The binder, a nanobody, covers a surface of a PqqD family protein from Sphingomonas sp. where strands lie next to helices. The site mixes aliphatic and aromatic side chains with polar and acidic ones.

Target sequence: MPLLGRPGTTREGRNRMLALSSRVVRAHEPLSTEVHGETIMMDSQLGRYVNLDGVATAIWRELAEPIDVATLCDRLQARYAGDSETIRRDVLAFAAQLIENGLVRELD

Starting nanobody: QVQLVESGGGLVQPRGSLRLSCAASGFIFFGPSMSWYRQAPGKEREMVSTIENLLGITNYSDSVKGRFTISRDNAKNTVYLHMNSLKPEDTAVYYCNANIVPPNPWGQGTQVTVSS

Here is the predicted structure of the unmutated complex.
């Protein structure tokens, strides 16, 4: 079964981002620690420390197991005060950055 | 490496307003939480405000709540501190900081002076 690559194009040929139906998971487990709800990790592929703020840390915890982006957004909306459009936009953008940097992968 | 440049300080009368800017560059793929600190002469540097990159969650010290507002502009990689109802005790050098490991060196900051 081939792994999914980048998000596909729509019929209009312009959607380059993950969709809410996309399933995502950590691609590997870098060495990491949490300090006051924020994450410090060392990713050998990047050769640098990665610092996740409180919300990013919460997302990273959820990515230990496969999850669709819509479910991830629902969990964040239950936990944080914020409108659903802001949550969807930020989570999709953050997940895409994690995929681009090899920390997260998209599943079928 | 992260570069942070503060600007927007100046001399202002009591009850006046200023907007400080913190231009950031050098992050790999997204920024950490960002903070404003201040240091008045003879005092320790103190936290003023913090904003998380995701969802824009903010926090304020008690001394500035209701008067200061932190915000961000992702397109410009810039964090702002909107200061209203300024008081002489707000006089300080203001610094921005990224909450990263290893810590960034402090920059030169931007001076805010509220006349008495």
């Amino acid at each position: 079964m081939p792994l999914l690559g980048r998000p596909g194009t729509t019929r209009e040929g312009r959607n380059r981002m993950l969709a809410l139906s996309s399933r995502v998971v950590r691609a590997h487990e870098p060495l990491s620690t949490e300090v006051h709800g924020e994450t410090i990790m060392m990713d050998s592929q990047l050769g640098r420390y990665v610092n996740l703020d409180g919300v990013a840390t919460a997302i990273w915890r959820e990515l230990a197991e496969p999850i669709d982006v819509a479910t991830l957004c629902d969990r964040l909306q239950a936990r944080y005060a914020g409108d659903s459009e802001t949550i969807r936009r930020d989570v999709l953008a953050f997940a895409a950055q994690l995929i681009e940097n090899g920390l997260v992968r998209e599943l079928d | 490496q992260v570069q942070l440049v503060e600007s927007g300080g100046g001399l202002v009368q009591p009850r006046g307003s200023l907007r400080l800017s913190c231009a950031a560059s050098g992050f790999i793929f997204f920024g950490p939480s960002m903070s404003w600190y201040r240091q008045a002469p003879g005092k320790e540097r103190e936290m003023v405000s913090t904003i998380e990159n995701l969802l824009g969650i903010t926090n304020y010290s008690d001394s500035v709540k209701g008067r200061f507002t932190i915000s961000r502009d992702n397109a410009k990689n810039t964090v702002y501190l909107h200061m209203n109802s300024l008081k002489p005790e707000d006089t300080a050098v203001y610094y921005c900081n990224a909450n990263i490991v290893p810590p960034n060196p402090w920059g030169q900051g931007t001076q805010v002076t509220v006349s008495s």

All structures and all differences in binding described here come from computation, and none has been measured. Numbering is sequential along each chain and follows no antibody scheme.

In the starting design, which is the first lead, F29 and F30 of the binder's CDR1 lie between the target's strands and helices. L54, L55 and I57 of CDR2 gather around target V55, while I100 and V101 of CDR3 meet the strand at target N51.

Round 1 changes G to K at position 26 and L to S at position 54, and the variant scores far below the current lead. Binder G26, in CDR1, has no stable contact, whereas L54 rests against target V55, A56 and F94. The variant cannot be placed reliably on the target. Putting a small polar residue on that hydrophobic patch is the likelier cause, although the changes are not separated.

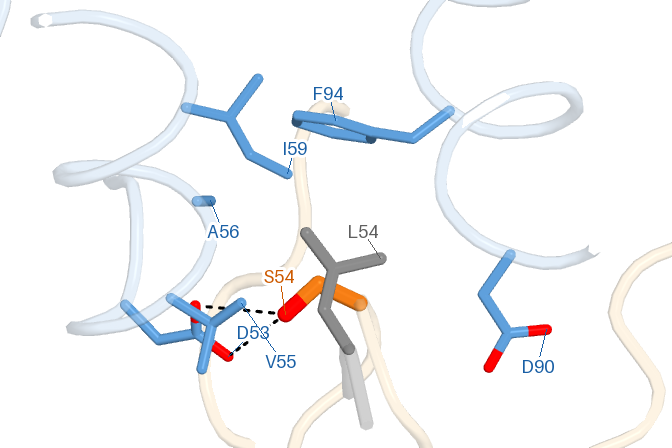
L to S at binder position 54 near target V55, A56 and F94, with the old side chain gray, the new one orange and target residues blue. Here and below, any dashes link polar atoms that lie close in one sampled model; the text follows the consensus of the predictions, so the two can differ.

Round 2 makes two CDR1 changes, F to K at position 30 and S to H at position 33. The result is a poorer predicted binder. In the lead, F30 lies against target L52 and F94, and S33 only grazes target E38 and D53. No dependable complex emerges for the variant. Lysine may suit the nonpolar surface badly, or histidine may crowd its acidic neighbours.

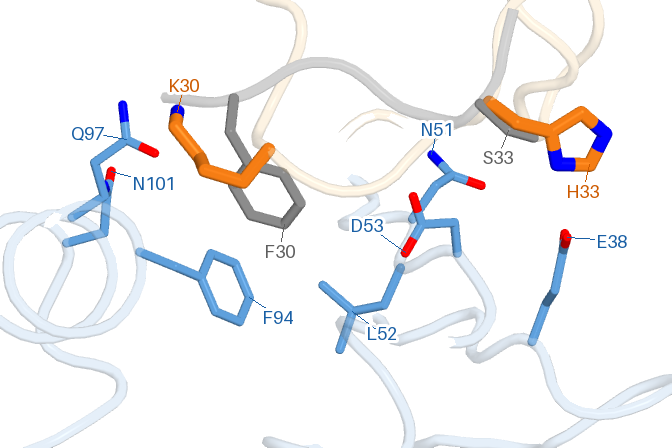
F to K at position 30 and S to H at position 33, with target E38, L52, D53 and F94.

In round 3, L to R at position 54 is the only change, and predicted affinity falls sharply. The binding mode becomes uncertain once the leucine contacting target V55, A56 and F94 is gone. A long, charged side chain is probably costly to bury there, and the loss this time belongs to position 54 alone.

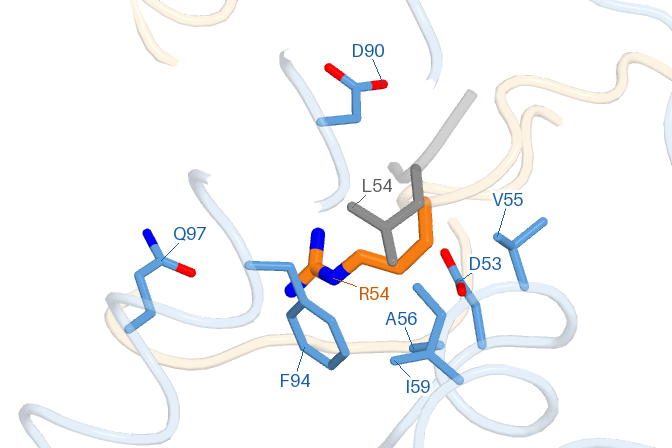
L to R at position 54, overlaid on the lead's pose, with target V55, A56 and F94.

Round 4 pairs F to W at position 29 with E to D at position 52, and is far inferior by the score. Binder F29 sits among target V50, Q97, L98, N101 and L103. Binder E52, in CDR2, hydrogen-bonds to the backbone of target V55, despite the nearby negative charges of target E38 and D53. The variant has no trustworthy pose to inspect, but tryptophan may be too bulky, or aspartate too short to keep the bond.

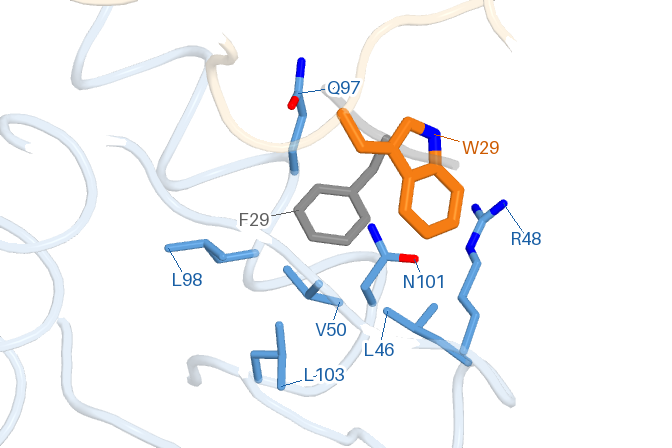
F to W at position 29, with target V50, Q97, L98, N101 and L103.

Round 5 changes F to V at position 29 and scores about level with the current lead, which is retained. Valine gives up the ring's packing and merely brushes target R48, while binder F30 picks up target N101. The large side chain at position 29 thus appears dispensable, perhaps because its neighbour compensates.

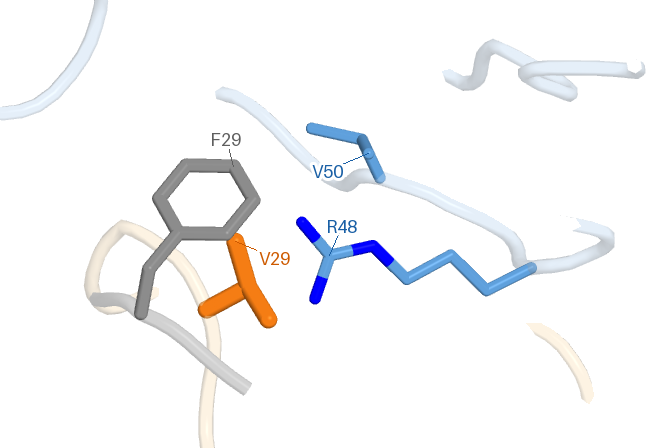
F to V at position 29, with the earlier binder overlaid on the new pose beside target R48 and V50.

Round 6 introduces I to N at position 28 and L to N at position 54, giving a much poorer predicted binder. Binder I28, in CDR1, makes only glancing contact with target R48, and the variant finds no convincing placement. Asparagine is close to leucine in size, so the result fits a need for hydrophobicity, beyond bulk alone, against target V55, A56 and F94.

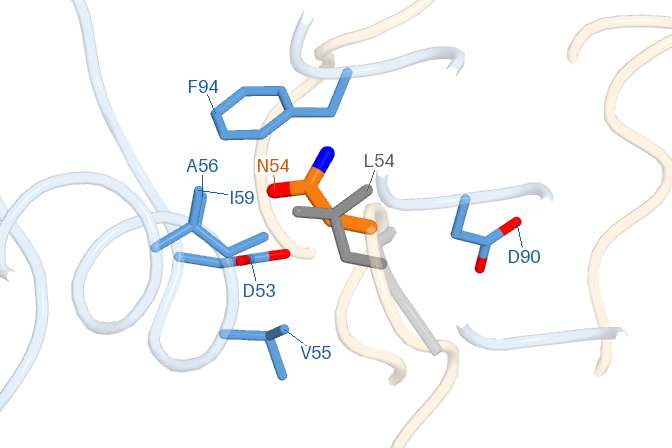
L to N at position 54, overlaid on the lead's pose, with target V55, A56 and F94.

Round 7 changes G to R at position 26 and F to Y at position 29. Predicted affinity is essentially unchanged, and the lead stays. Arginine, like the glycine before it, finds no lasting partner. Tyrosine lies against target L46, R48 and N101 and hydrogen-bonds to the last. Binder F30, P32 and N99 also gain contacts, yet the rearranged interface brings no net benefit.

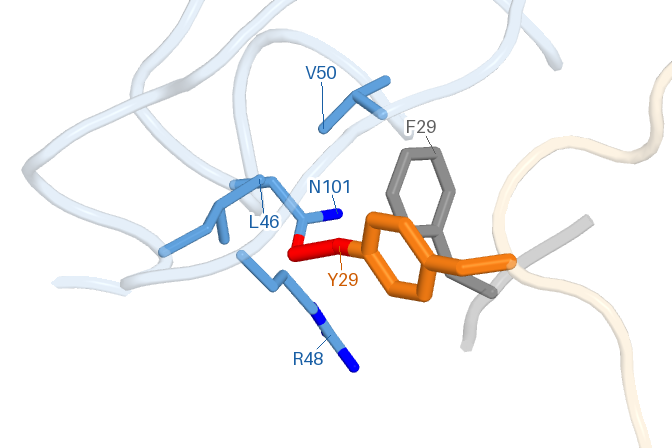
F to Y at position 29, with the earlier binder overlaid on the new pose beside target L46, R48 and N101.

Round 8, with G to T at position 26 and V to S at position 101, is predicted to destabilize the complex greatly. In the lead, V101 leans on target I40 and its backbone hydrogen-bonds to target N51. The variant's pose is unresolved. Serine could in principle keep a backbone bond, so lost nonpolar contact is a plausible cause, though threonine may contribute.

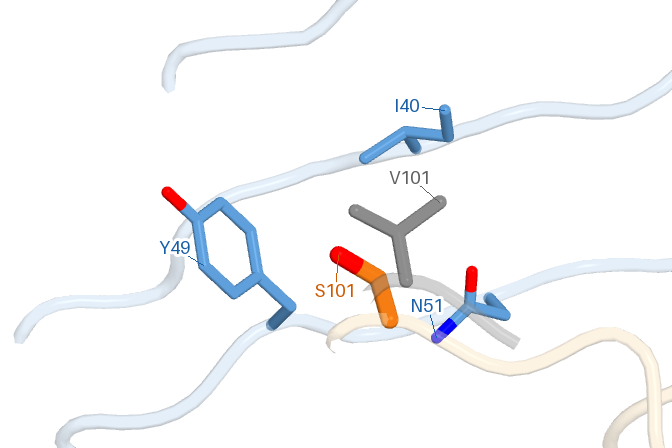
V to S at position 101, overlaid on the lead's pose, with target I40, Y49 and N51.

Round 9 changes P to V at position 32, in CDR1, and scores far above the current lead. Proline has no consistent contact, whereas valine settles against target N51. On either side, binder G31 gains a backbone-to-backbone hydrogen bond with target D53, and binder S33 bonds to the same residue. Binder E52 is no longer close to target E38, and binder F29 leaves target Q97 and N101. Removing the proline ring may free the loop to align with the target's backbone. This variant becomes the lead.

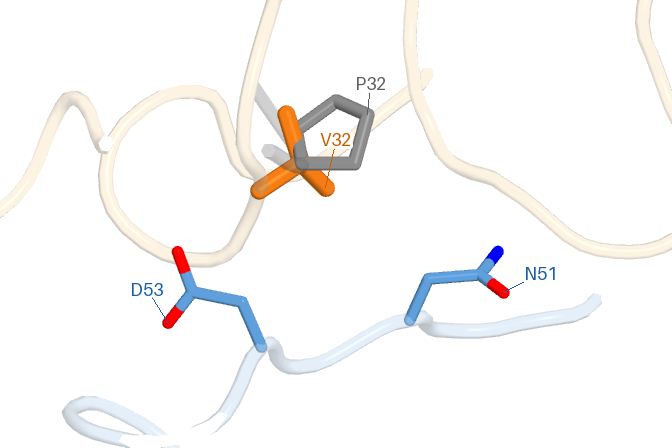
P to V at position 32, with target N51 and D53.

Round 10 follows with G to V at position 31 and V to A at position 32, and predicted affinity falls steeply. Binder V31 keeps the backbone bond and reaches target F94, but A32 hardly meets target N51. Binder S33 loses its bond to target D53, and binder E52 again approaches target E38. Alanine may be too small to seat the loop, or the branched valine may displace it.

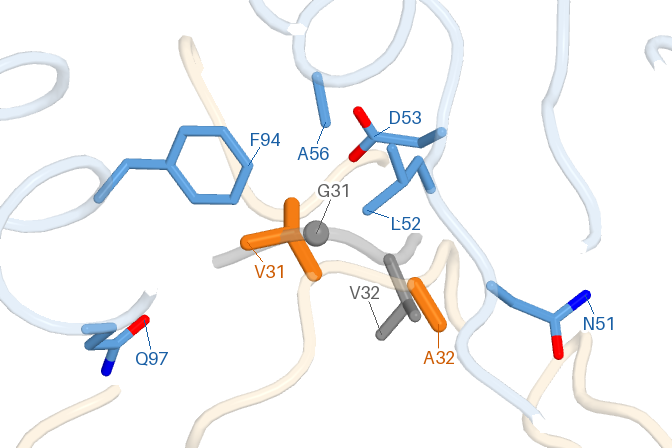
G to V at position 31 and V to A at position 32, with target N51, D53 and F94.

Round 11 combines G to Q at position 26 with L to V at position 55 and is far inferior by the score. Binder L55 spans target V55, Y80, I87 and D90. The shorter valine retains only the packing with target V55 and the backbone bond to target D90, suggesting that reach matters. The bonds from the binder's G26 backbone to target R48 and from S33 to target D53 also disappear, so either change may contribute.

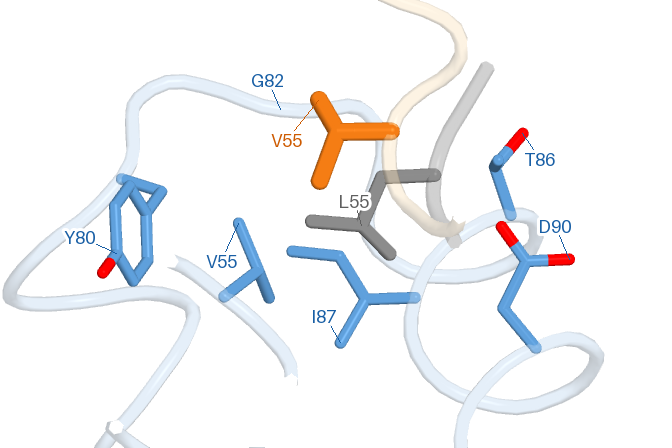
L to V at position 55, with target V55, Y80, I87 and D90.

Round 12 changes P to L at position 102, in CDR3, and scores below the current lead. Proline sits against the ring of target Y49, which leucine scarcely reaches. A new contact between binder I28 and target Q97 does not make up the difference. The rigid proline may hold this part of the loop against the strand.

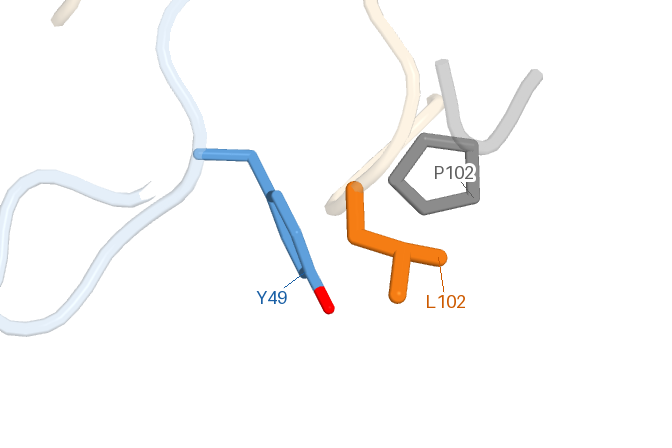
P to L at position 102, with target Y49.

Round 13 brings V to P at position 32 and L to M at position 55, yielding a much poorer predicted binder. With proline back, contact with target N51 fades and binder G31 and S33 lose their bonds to target D53. Methionine keeps target V55 and I87 but no longer packs against Y80 or D90. Reversing round 9 could explain much of the loss, leaving the cost of methionine unclear.

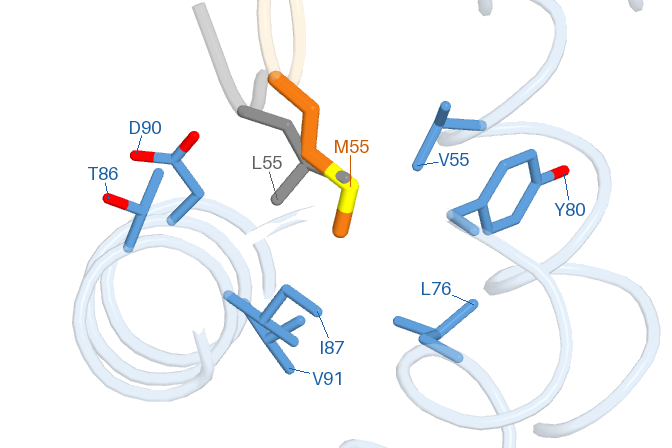
L to M at position 55, with target V55, Y80, I87 and D90.

In round 14, E to H at position 52 and L to G at position 54 are together predicted to destabilize the complex severely. Histidine removes a negative charge near target D53, but glycine removes the side chain that covers target V55, A56, D90 and F94 in this lead. No reliable pose results, as with the earlier replacements of binder L54, so any benefit from the histidine cannot be judged.

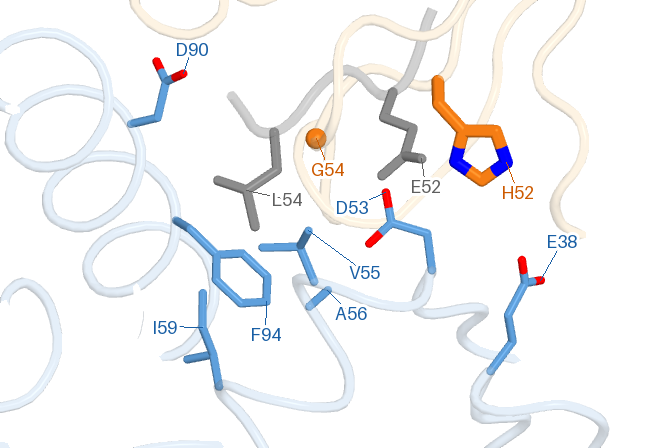
E to H at position 52 and L to G at position 54, with target D53, V55, A56, D90 and F94.

Round 15 changes F to S at position 30 and G to D at position 31, and scores far below the current lead. In this lead, F30 lies along target D90, A93, F94 and Q97, and binder G31 pairs with the backbone of target D53. The variant's placement is uncertain. It plausibly suffers from losing the aromatic ring, from adding an acid near target D53, or from both.

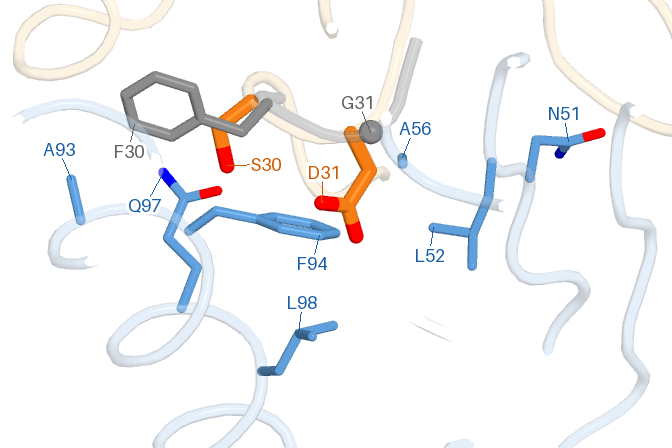
F to S at position 30 and G to D at position 31, overlaid on the lead's pose, with target L52, A93, F94 and Q97.

Round 16 tests G to A at position 31 with V to P at position 101, and predicted affinity falls. Alanine keeps the backbone bond to target D53 and adds contact with target L52. Proline touches target I40, Y49 and N51 but loses the backbone bond to N51, as might be expected without an amide hydrogen. Binder S33 also loses its bond to target D53, and binder P102 its packing with target Y49. The contacts point toward proline without isolating it.

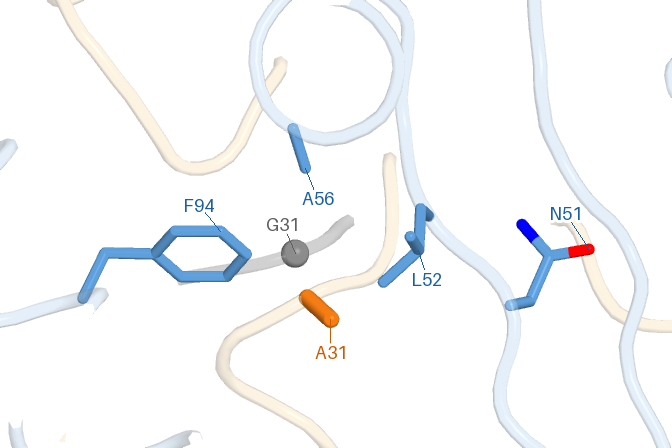
G to A at position 31, with target N51, L52, A56 and F94.

Round 17 changes N to S at position 53 and V to L at position 101, and is far superior by the score. In CDR2, binder N53 only skims target D90, whereas serine hydrogen-bonds to target D53 through both backbone and side chain. Binder L101 retains the contacts of valine with target I40 and N51 and may fill the space better. Binder I57 gains packing with target Y80. The credit cannot be divided, and both changes pass into the new lead.

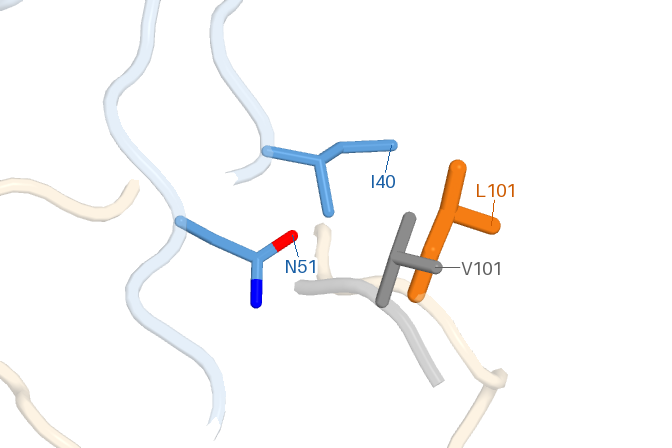
V to L at position 101, with target I40 and N51.

Round 18 combines I to L at position 28 with G to A at position 31, and predicted affinity rises. Binder residue 28 keeps target V50 and trades target R48 for N101. Alanine preserves the backbone bond to target D53 and sets its methyl group against target F94, while binder L54 gains target V91. Closer nonpolar packing is a reasonable explanation, though neither change is tested alone. Both are kept.

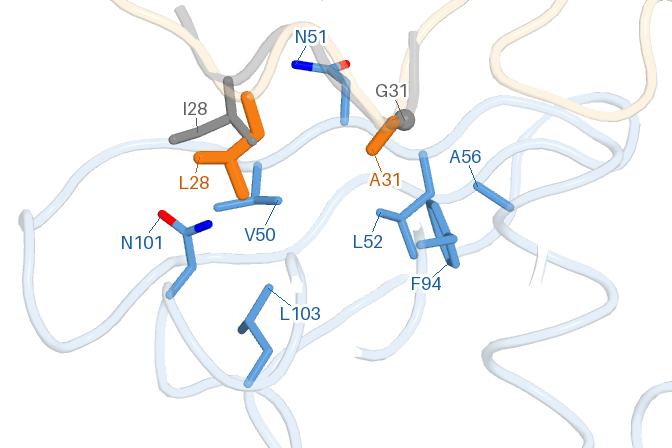
I to L at position 28 and G to A at position 31, with target V50, F94 and N101.

The round 18 design is the best overall and is a far better predicted binder than the start. It carries L28, A31, V32, S53 and L101, and its interface is modelled with confidence.

Final nanobody: QVQLVESGGGLVQPRGSLRLSCAASGFLFFAVSMSWYRQAPGKEREMVSTIESLLGITNYSDSVKGRFTISRDNAKNTVYLHMNSLKPEDTAVYYCNANILPPNPWGQGTQVTVSS

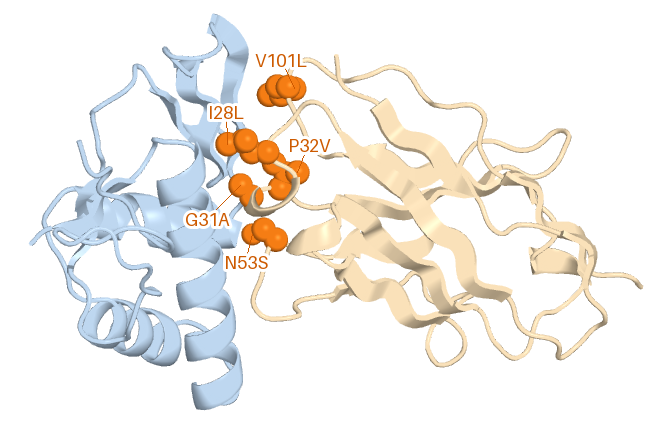
The whole final complex, with the target pale blue, the binder pale orange and side chains that differ from the start as orange spheres.

The predictions favor a binder that covers this target's helices with hydrophobic side chains. Leucine at binder position 54, against target V55, I59, V91 and F94, is the best-supported choice, since every variant with a polar, charged or absent side chain there scores far lower. On evidence from paired changes, they also favor leucine at position 55, reaching target Y80 and I87, and phenylalanine at position 30, against target F94. Position 29 tolerates valine or tyrosine in the starting design.

Around target N51 and D53, the predictions favor loops that can form backbone hydrogen bonds. That means a small residue such as alanine at binder position 31, valine at 32, and serines at 33 and 53. Along the strands, they prefer aliphatic residues at binder positions 28 and 101, facing target V50 and I40 respectively, and proline at 102. They argue against proline at 32 or 101, an acid at 31, a shortened side chain at 55, and polar replacements at 30, 54 or 101.